# A minibinder against a MarR family regulator

The starting design was a helical minibinder of 93 residues that laid its second and third helices against the target, a MarR family transcriptional regulator from a Candidatus Woesearchaeota archaeon. Every structure and effect described here is a model's prediction, and none has been checked by experiment.

Target sequence: MNTSFVLKIIKLYSTDISLAFTILEISKKSRLSYNAAHRTVQALVKQGILSIKKIGPVSQVSLVKNPTSYSYLMLANADNARDNDSLVKKIEGIWERKEDKH

Starting design: SFDEFVEELVKAIEKFIDEAENVSEEFKEHLKELLKLFEEYVKKNPESFLGLANIMFQIAYDIVEEGKKEIVKKVSKKYKKKGKKLVEEIKKQ

Folding the sequences together gives this model.
Amino acid sequence: MNTSFVLKIIKLYSTDISLAFTILEISKKSRLSYNAAHRTVQALVKQGILSIKKIGPVSQVSLVKNPTSYSYLMLANADNARDNDSLVKKIEGIWERKEDKH
Amino acid sequence: SFDEFVEELVKAIEKFIDEAENVSEEFKEHLKELLKLFEEYVKKNPESFLGLANIMFQIAYDIVEEGKKEIVKKVSKKYKKKGKKLVEEIKKQ
């Protein structure tokens, strides 16, 4: 799964974590091809970070409100996260510990 | 100082987390870990303050009961405005 695509999509929810988007809207707003957006959204749904709900013929994609999703939001909004980042490793460590709990 | 300001802000958000009624104690522990990472990162990277504080206050807004949501909004606006000014002062040095 491409981390850059993930962060571009997750950043769309930064203004309001309760927003919902169609996959087409995600593609346009994140400047990803439709197929890249679709594949990335599906991967994030499998990981429990996004959820999809069908409303008629259209799928609405929402952020799942949990610590992992919030961690990705932090990464998407950290200006220097890519440059010198133990933040990525600390967040991954938090996620790994939670997965070890039942 | 900016560090002291961030510490005050973190305490305010921690209080909202502690007071949340519809969130498990385990979930609160995870949010406090995120809040600690926020504090550490923002102290070292003041330019990220506004974006990250916005995320932390949105989380607080989401988890508090309905009667406290307006309080969270007012506190968020106050701290974001003050923090923005302090960050601008740091950049001028």
């Amino acid at each position: 799964m491409n981390t850059s695509f993930v962060l571009k999509i997750i950043k769309l929810y930064s203004t309001d974590i309760s927003l919902a988007f169609t996959i087409l809207e995600i593609s346009k707003k994140s400047r990803l091809s439709y197929n890249a957006a679709h594949r990335t959204v599906q991967a994030l749904v499998k990981q429990g970070i996004l959820s999809i709900k069908k409303i008629g013929p259209v799928s609405q994609v929402s952020l799942v409100k949990n610590p992992t999703s919030y961690s990705y939001l932090m990464l998407a909004n950290a200006d220097n996260a890519r440059d010198n980042d133990s933040l990525v490793k600390k967040i991954e460590g938090i996620w790994e510990r939670k997965e070890d709990k039942h | 100082s900016f560090d002291e300001f961030v510490e005050e802000l973190v305490k305010a958000i921690e209080k909202f987390i502690d007071e949340a009624e519809n969130v498990s104690e385990e979930f609160k522990e995870h949010l406090k870990e995120l809040l600690k990472l926020f504090e550490e990162y923002v102290k070292k990277n003041p330019e990220s303050f506004l974006g990250l504080a916005n995320i932390m206050f949105q989380i607080a807004y989401d988890i508090v009961e309905e009667g406290k949501k307006e309080i969270v909004k007012k506190v968020s606006k106050k701290y974001k405005k003050k923090g923005k000014k302090l960050v601008e002062e740091i950049k001028k040095q």

Binder helix 2 set Phe27, Leu31, Leu34 and Leu37 along a largely nonpolar strip that included target Pro67, Tyr70, Met74 and Leu87. Binder Glu33 and Glu40 flanked it with salt bridges to target Arg97 and Lys90. Helix 3 covered target Leu73, Met74 and Asn77 and reached the edge formed by Ser14, Ile17 and Lys65. The turn between the two helices faced the target loop around Asn80.

Each variant was built on the best design so far, the incumbent, and compared with it. Changes always refer to binder residues.

## The edge near target Ile17 and Lys65

With Asn54→Phe/Asp62→Asn applied, predicted binding was reduced. Both positions lie on helix 3. Phe54 traded a hydrogen bond to the backbone of target Ser14 for contact with Thr15, while the neutral Asn62 lost the salt bridge to target Lys65 and rested against Ile17. Either polar loss could explain the result, and the starting design stayed.

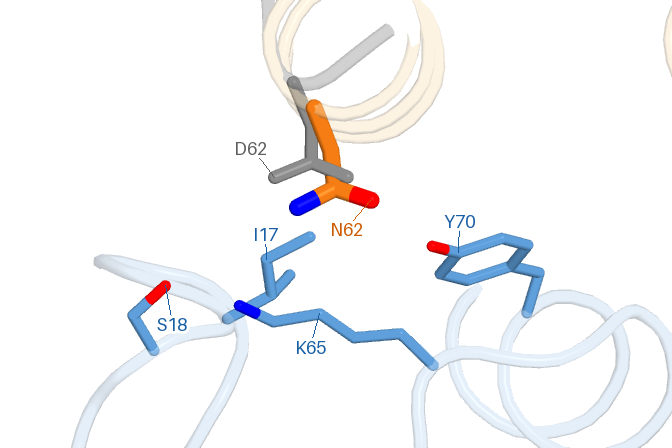
Asp62→Asn near target Ile17 and Lys65, with the old side chain in gray, the new one in orange and target residues in blue. Here and below, any dashes link polar atoms that lie close in one sampled model; the discussion ignores those that don't recur across predictions.

Glu26→Gln/Gln58→Glu was probably looser than the incumbent and was dropped. Position 26, on helix 2, went from no stable contact to grazing target Asp100. Binder Gln58 had hydrogen-bonded to the backbone of target Ser14 and Ile17. Glu58 lost those bonds and brought a negative charge near target Asp16, making it the likelier culprit, though it was not tested alone.

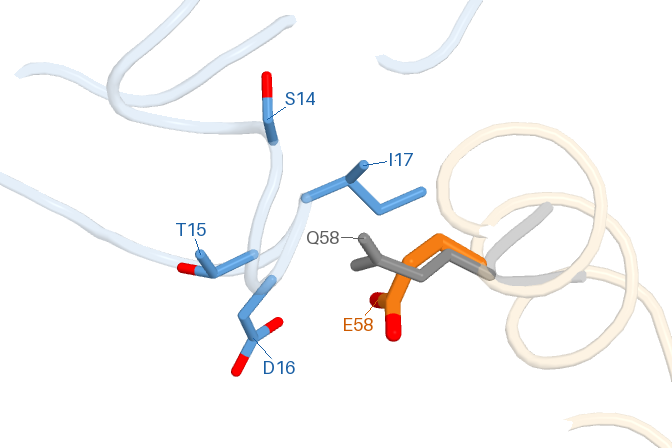
Gln58→Glu beside target Ser14, Thr15, Asp16 and Ile17.

Phe27→Ile was predicted to leave binding about unchanged. The ring on helix 2 had lain across target Asn66, Pro67 and Tyr70, whereas isoleucine reached only Pro67. The wider coverage apparently added little, or was offset by new contacts from binder Tyr41 and Asn45 to target Asp83. Phe27 was retained.

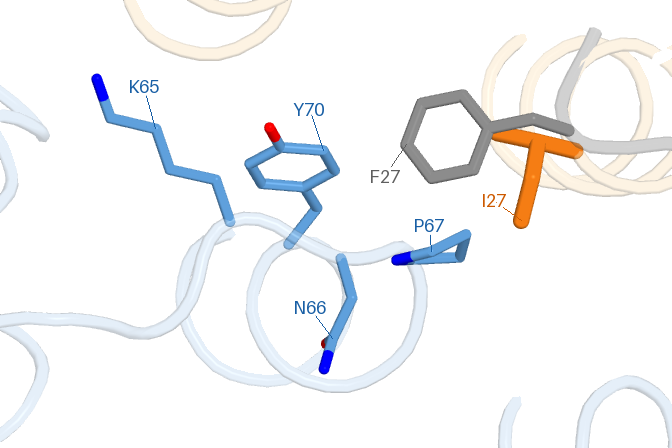
Phe27→Ile with target Asn66, Pro67 and Tyr70.

## Around target Met74

The binder bearing Leu52→Ser was expected to hold the target far less well than the incumbent. Leucine had projected from helix 3 onto target Met74 and Asn77. Serine hydrogen-bonded to Asn77 but no longer touched Met74. Binder Phe38 and Ile55 picked up contact with that methionine, yet this seemingly could not make up for so short a side chain at 52.

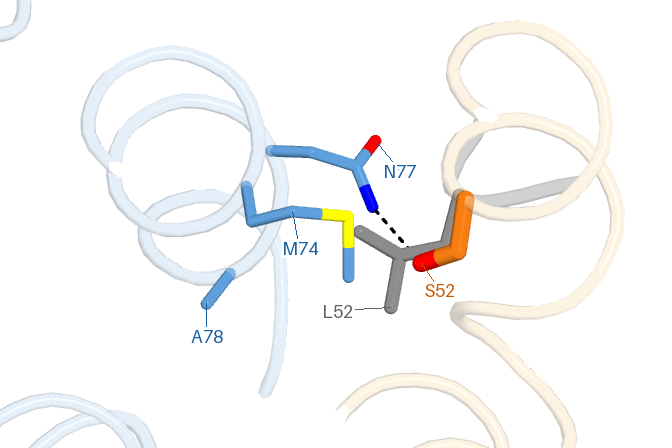
Leu52→Ser facing target Met74, Asn77 and Ala78.

With Phe38→Met applied, modelled binding was roughly maintained. The phenylalanine on helix 2 had only brushed target Met74, and the flexible methionine settled against it. Binder Leu34 meanwhile lost contact with target Tyr70, so the gain may have been cancelled nearby. The change was not kept.

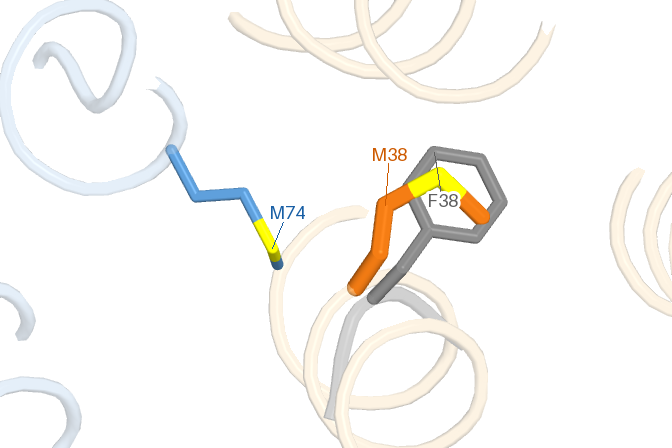
Phe38→Met next to target Met74.

Leu52→Lys/Asp62→Glu was probably much looser than the incumbent. The model could not place this variant reliably, so its contacts are unknown. A charge against the nonpolar target Met74 could be costly, and a longer acid at 62 might fit target Lys65 differently, but the two effects cannot be separated.

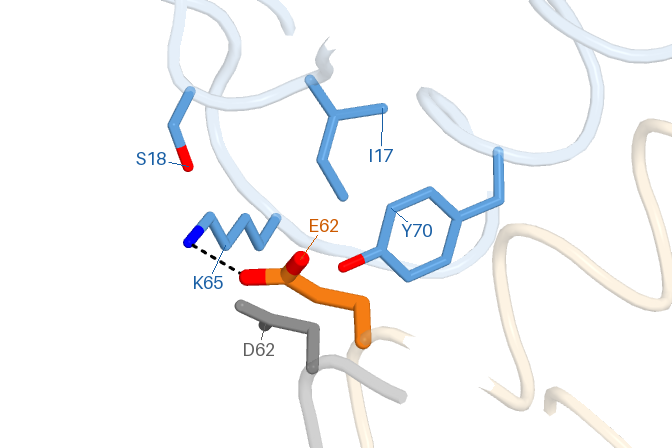
Asp62→Glu with target Ile17, Ser18, Lys65 and Tyr70.

## The target loop around Asn80

Ser48→Asp was predicted to make a better binder, and it became the incumbent. Near the start of helix 3, serine had hydrogen-bonded to the backbone of target Asp79. Aspartate bonded to the backbone of both Asp79 and Asn80 and fitted against Ala78 and Asp79. A carboxylate is a good acceptor for exposed backbone NH groups, which plausibly outweighed the like charge on target Asp79.

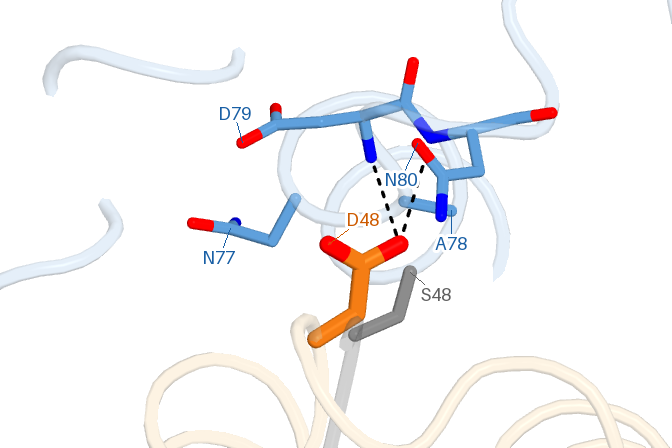
Ser48→Asp against target Ala78, Asp79 and Asn80.

The binder bearing Asp48→Tyr was expected to bind far more weakly than this new incumbent. Tyrosine contacted target Ala78 and Ala81 and bonded to the backbone of Asn80 and Ala81, but left Asp79. Binder Tyr41 also lost its bond to the target's Asn80 backbone, and helix 2 shed contacts with target Tyr70 and Ser71. The bulky ring seems to have disturbed the wider fit.

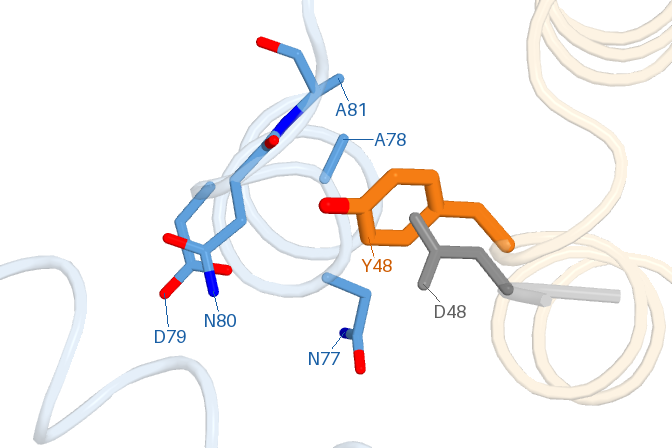
Asp48→Tyr beside the target stretch from Asn77 to Ala81.

With Asp48→Ala applied, predicted binding was reduced. Alanine made no lasting contact, and the neighbouring binder residues Tyr41 and Asn45 lost their hydrogen bonds to the target loop too. This suggests that a compact polar group at 48 steadies the surrounding network. Asp48 stayed.

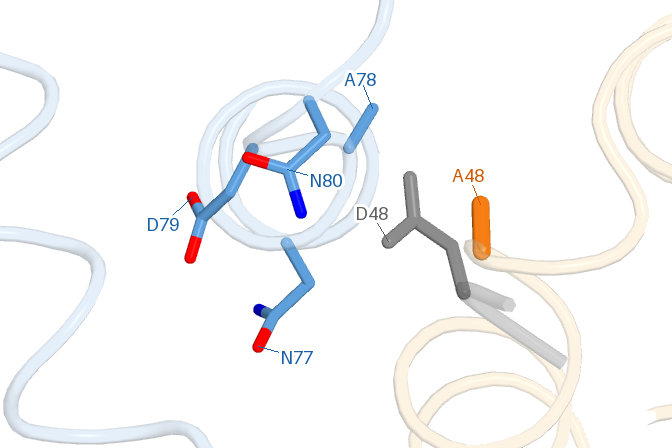
Asp48→Ala opposite target Ala78, Asp79 and Asn80.

Tyr41→Ser/Lys80→Leu was probably looser than the incumbent. Binder position 80, on helix 4, stayed clear of the target in either form. Tyr41, late in helix 2, had rested on target Ala78 and Ala81 and bonded to the backbone of Asn80 and Ala81, while serine merely skimmed Ala81 and Leu87. Lost reach at 41 is the more natural explanation, although the pairing leaves that unproven.

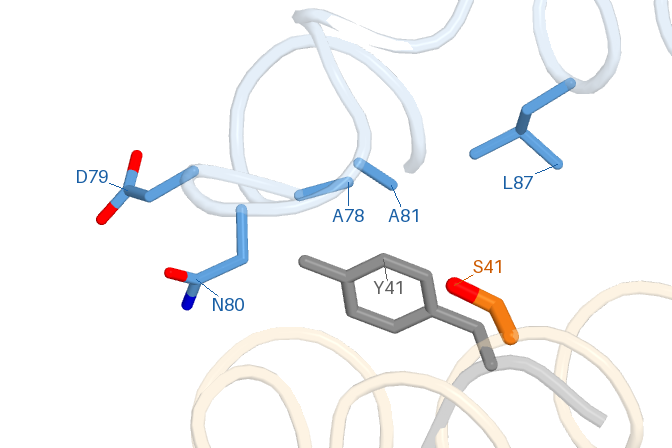
Tyr41→Ser with target Ala78, Asn80, Ala81 and Leu87.

## Helix 3 and the turn before it

Ile59→Pro/Asp62→Glu was predicted to make a much poorer binder, and no dependable pose emerged. In the incumbent, Ile59 touched target Tyr70, and Asp62 lay against target Ile17 and paired with Lys65. Proline lacks the backbone NH that a helix needs, so it may have distorted helix 3. Glu62 again had no separate test.

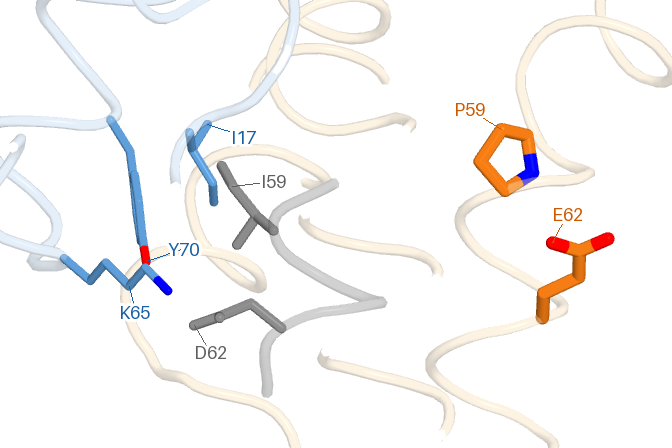
Ile59→Pro/Asp62→Glu laid onto the earlier design's pose, near target Ile17, Lys65 and Tyr70.

The binder bearing Leu52→Asn was expected to grip far less well than the incumbent. Asparagine bonded to the backbone of target Asn77 but gave up leucine's packing against Met74 and Asn77. As with serine, a short polar side chain gained a hydrogen bond and apparently lost something more valuable. The change was discarded.

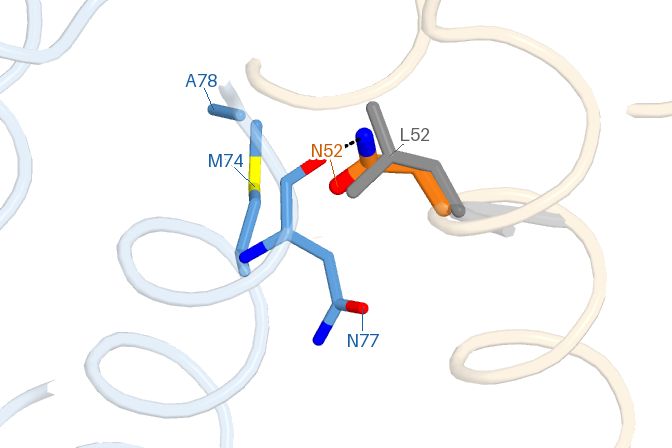
Leu52→Asn with target Met74, Asn77 and Ala78.

With Asn45→Glu/Leu52→Gln applied, predicted binding was enhanced, and both changes joined Asp48 in the incumbent. In the turn, Glu45 replaced a hydrogen bond to target Asn80 with packing against it and a salt bridge to target Arg82. Gln52, one methylene longer than asparagine, kept the packing on target Met74 and Asn77 while bonding to the backbone of both. Reach therefore seems to matter more at 52 than a purely nonpolar side chain, though neither change can claim the gain alone.

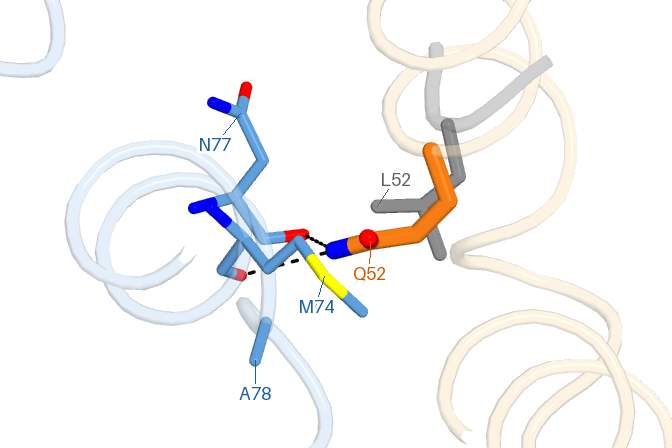
Leu52→Gln against target Met74, Asn77 and Ala78.

## Helix 2 and the face of helix 3 beside it

Leu34→His was probably much looser than the incumbent. In the middle of helix 2, leucine had nestled among target Pro67, Tyr70, Ser71 and Met74. Histidine kept most of that packing and added hydrogen bonds to Ser71 and the Pro67 backbone. The contacts alone do not explain the drop, but burying a rigid polar ring here may have been costly.

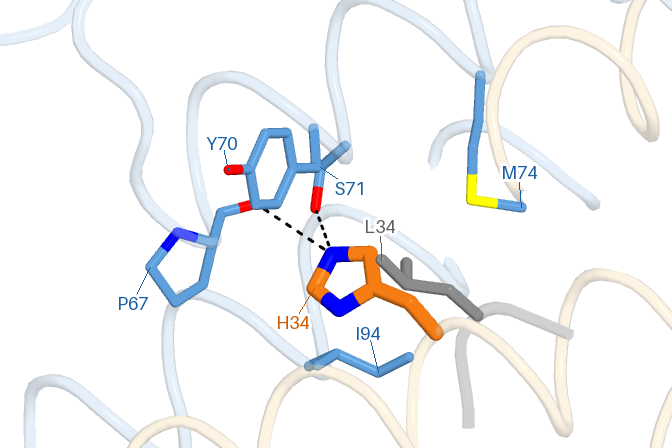
Leu34→His among target Pro67, Tyr70, Ser71 and Met74.

Leu34→Tyr/Tyr41→Phe was predicted to make a far poorer binder. Tyr34 bonded to the backbone of target Pro67 and reached Ile94 but left Tyr70 and Met74, and binder Met56 also came off that methionine. Phe41 preserved its packing but, lacking a hydroxyl, lost the bond to the backbone of target Ala81. Both may have contributed, and the result was consistent with position 34 being ill suited to rings.

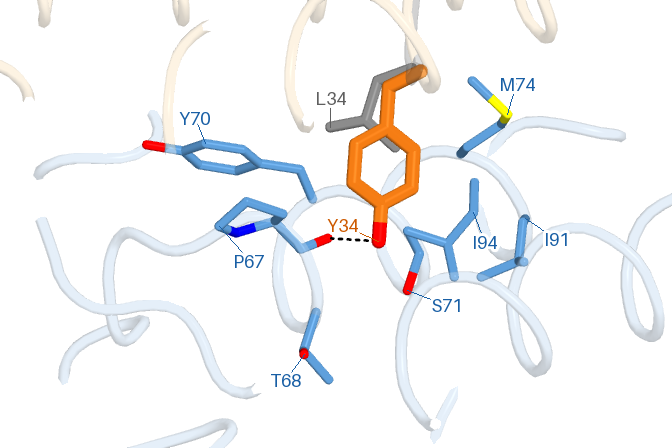
Leu34→Tyr with target Pro67, Tyr70, Ser71, Met74 and Ile94.

The binder bearing Ile55→Lys/Gln58→Met was expected to bind far worse than the incumbent, and its placement was too uncertain to read. On helix 3, Ile55 had covered target Leu73 and Asn77, while Gln58 bonded to the backbone of target Ser14, Asp16 and Ile17. Lysine would bring charge to a nonpolar contact, and methionine could not replace the amide's bonds. Either might account for the loss.

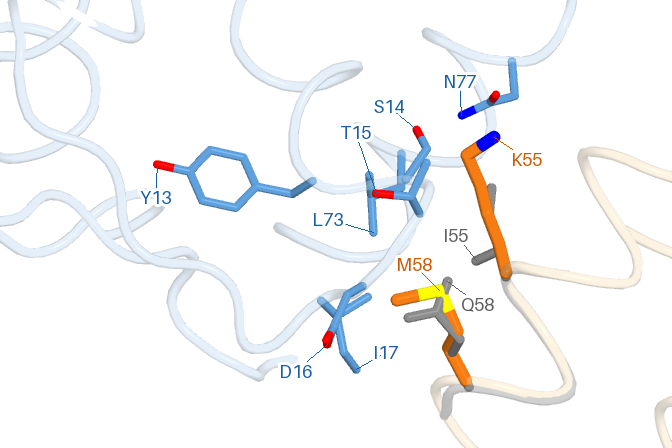
Ile55→Lys/Gln58→Met laid onto the earlier design's pose, near target Ser14, Asp16, Ile17, Leu73 and Asn77.

With Phe38→Leu/Glu47→Asp applied, predicted binding was sharply reduced, again without a trustworthy pose. Binder Phe38 had only grazed target Met74, and Glu47, at the start of helix 3, had only grazed target Asn80. Such light contacts do not explain the outcome. An effect on the binder's own fold is possible.

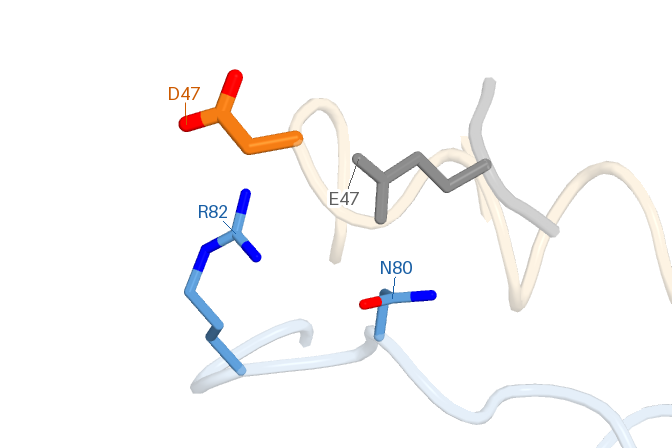
Glu47→Asp near target Asn80 and Arg82, with the variant laid onto the earlier design's pose.

Leu31→Glu was probably indistinguishable from the incumbent and was not adopted. Glutamate leaned on target Tyr70 as leucine had, while binder Phe27 shifted from target Asn66 to Tyr70. This helix 2 position may be exposed enough for the carbon stem to pack while the charge stays in water.

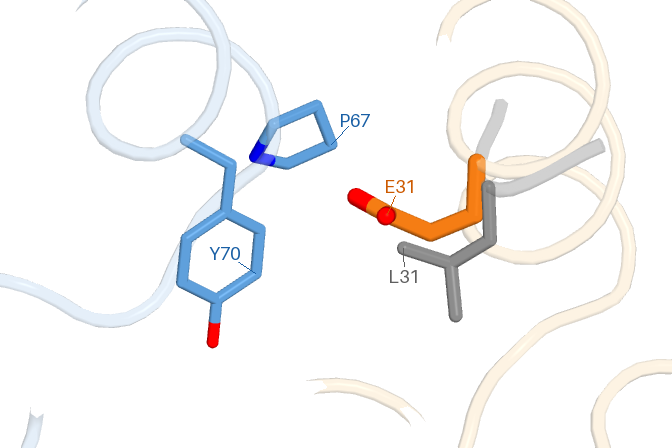
Leu31→Glu beside target Pro67 and Tyr70.

Glu47→Val was predicted to leave binding essentially unchanged. Valine made fuller contact with target Asn80 than glutamate had, while binder Gln52 lost its packing against target Asn77. The acid at 47 appeared dispensable, but replacing it brought no clear gain, so the incumbent stood.

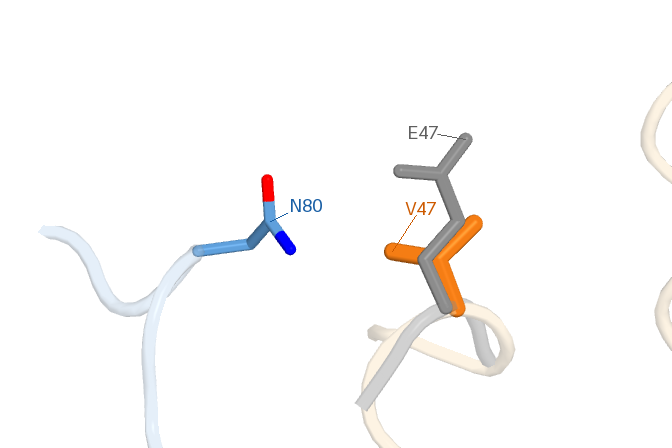
Glu47→Val next to target Asn80.

## What this target wants

The best design overall carried Asn45→Glu/Ser48→Asp/Leu52→Gln. It was predicted to bind better than the start, with a confidently modelled interface.

Final design: SFDEFVEELVKAIEKFIDEAENVSEEFKEHLKELLKLFEEYVKKEPEDFLGQANIMFQIAYDIVEEGKKEIVKKVSKKYKKKGKKLVEEIKKQ

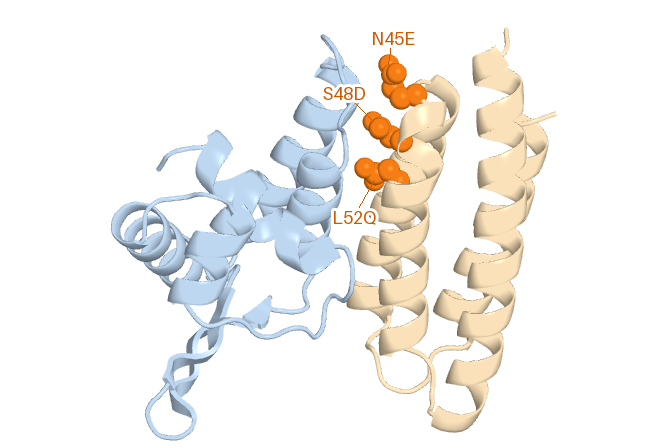
The whole final complex, with the target in pale blue, the binder in pale orange and side chains that differ from the start as orange spheres.

At the centre, the predictions favor covering target Met74 and its neighbours with side chains of the right shape. That means leucine at binder position 34 and, at 52, enough length to reach Met74, as leucine and glutamine had. Rings at 34 and short polar residues at 52 are best avoided, even when they offer hydrogen bonds. Binder Ile55 and Ile59 completed this surface, and the paired changes argue tentatively against lysine at 52 or 55 and proline at 59.

At the target loop around Asn80, the predictions favor polar groups that engage the backbone. Aspartate at binder position 48 was the only gain traced to a single change, and both alanine and tyrosine fell short of it. Binder Tyr41 and an acid at 45 facing target Arg82 belong with it, on evidence from paired changes only.

At the opposite edge, similarly indirect evidence favors keeping binder Asn54 and Gln58 on the target backbone around Ser14, pairing binder Asp62 with target Lys65, and keeping acids away from target Asp16. The salt bridges from binder Glu33 and Glu40 persisted but were never probed. Binder positions 27, 31, 38 and 47 each tolerated a single substitution, although changing 38 and 47 together to leucine and aspartate was predicted to be very costly.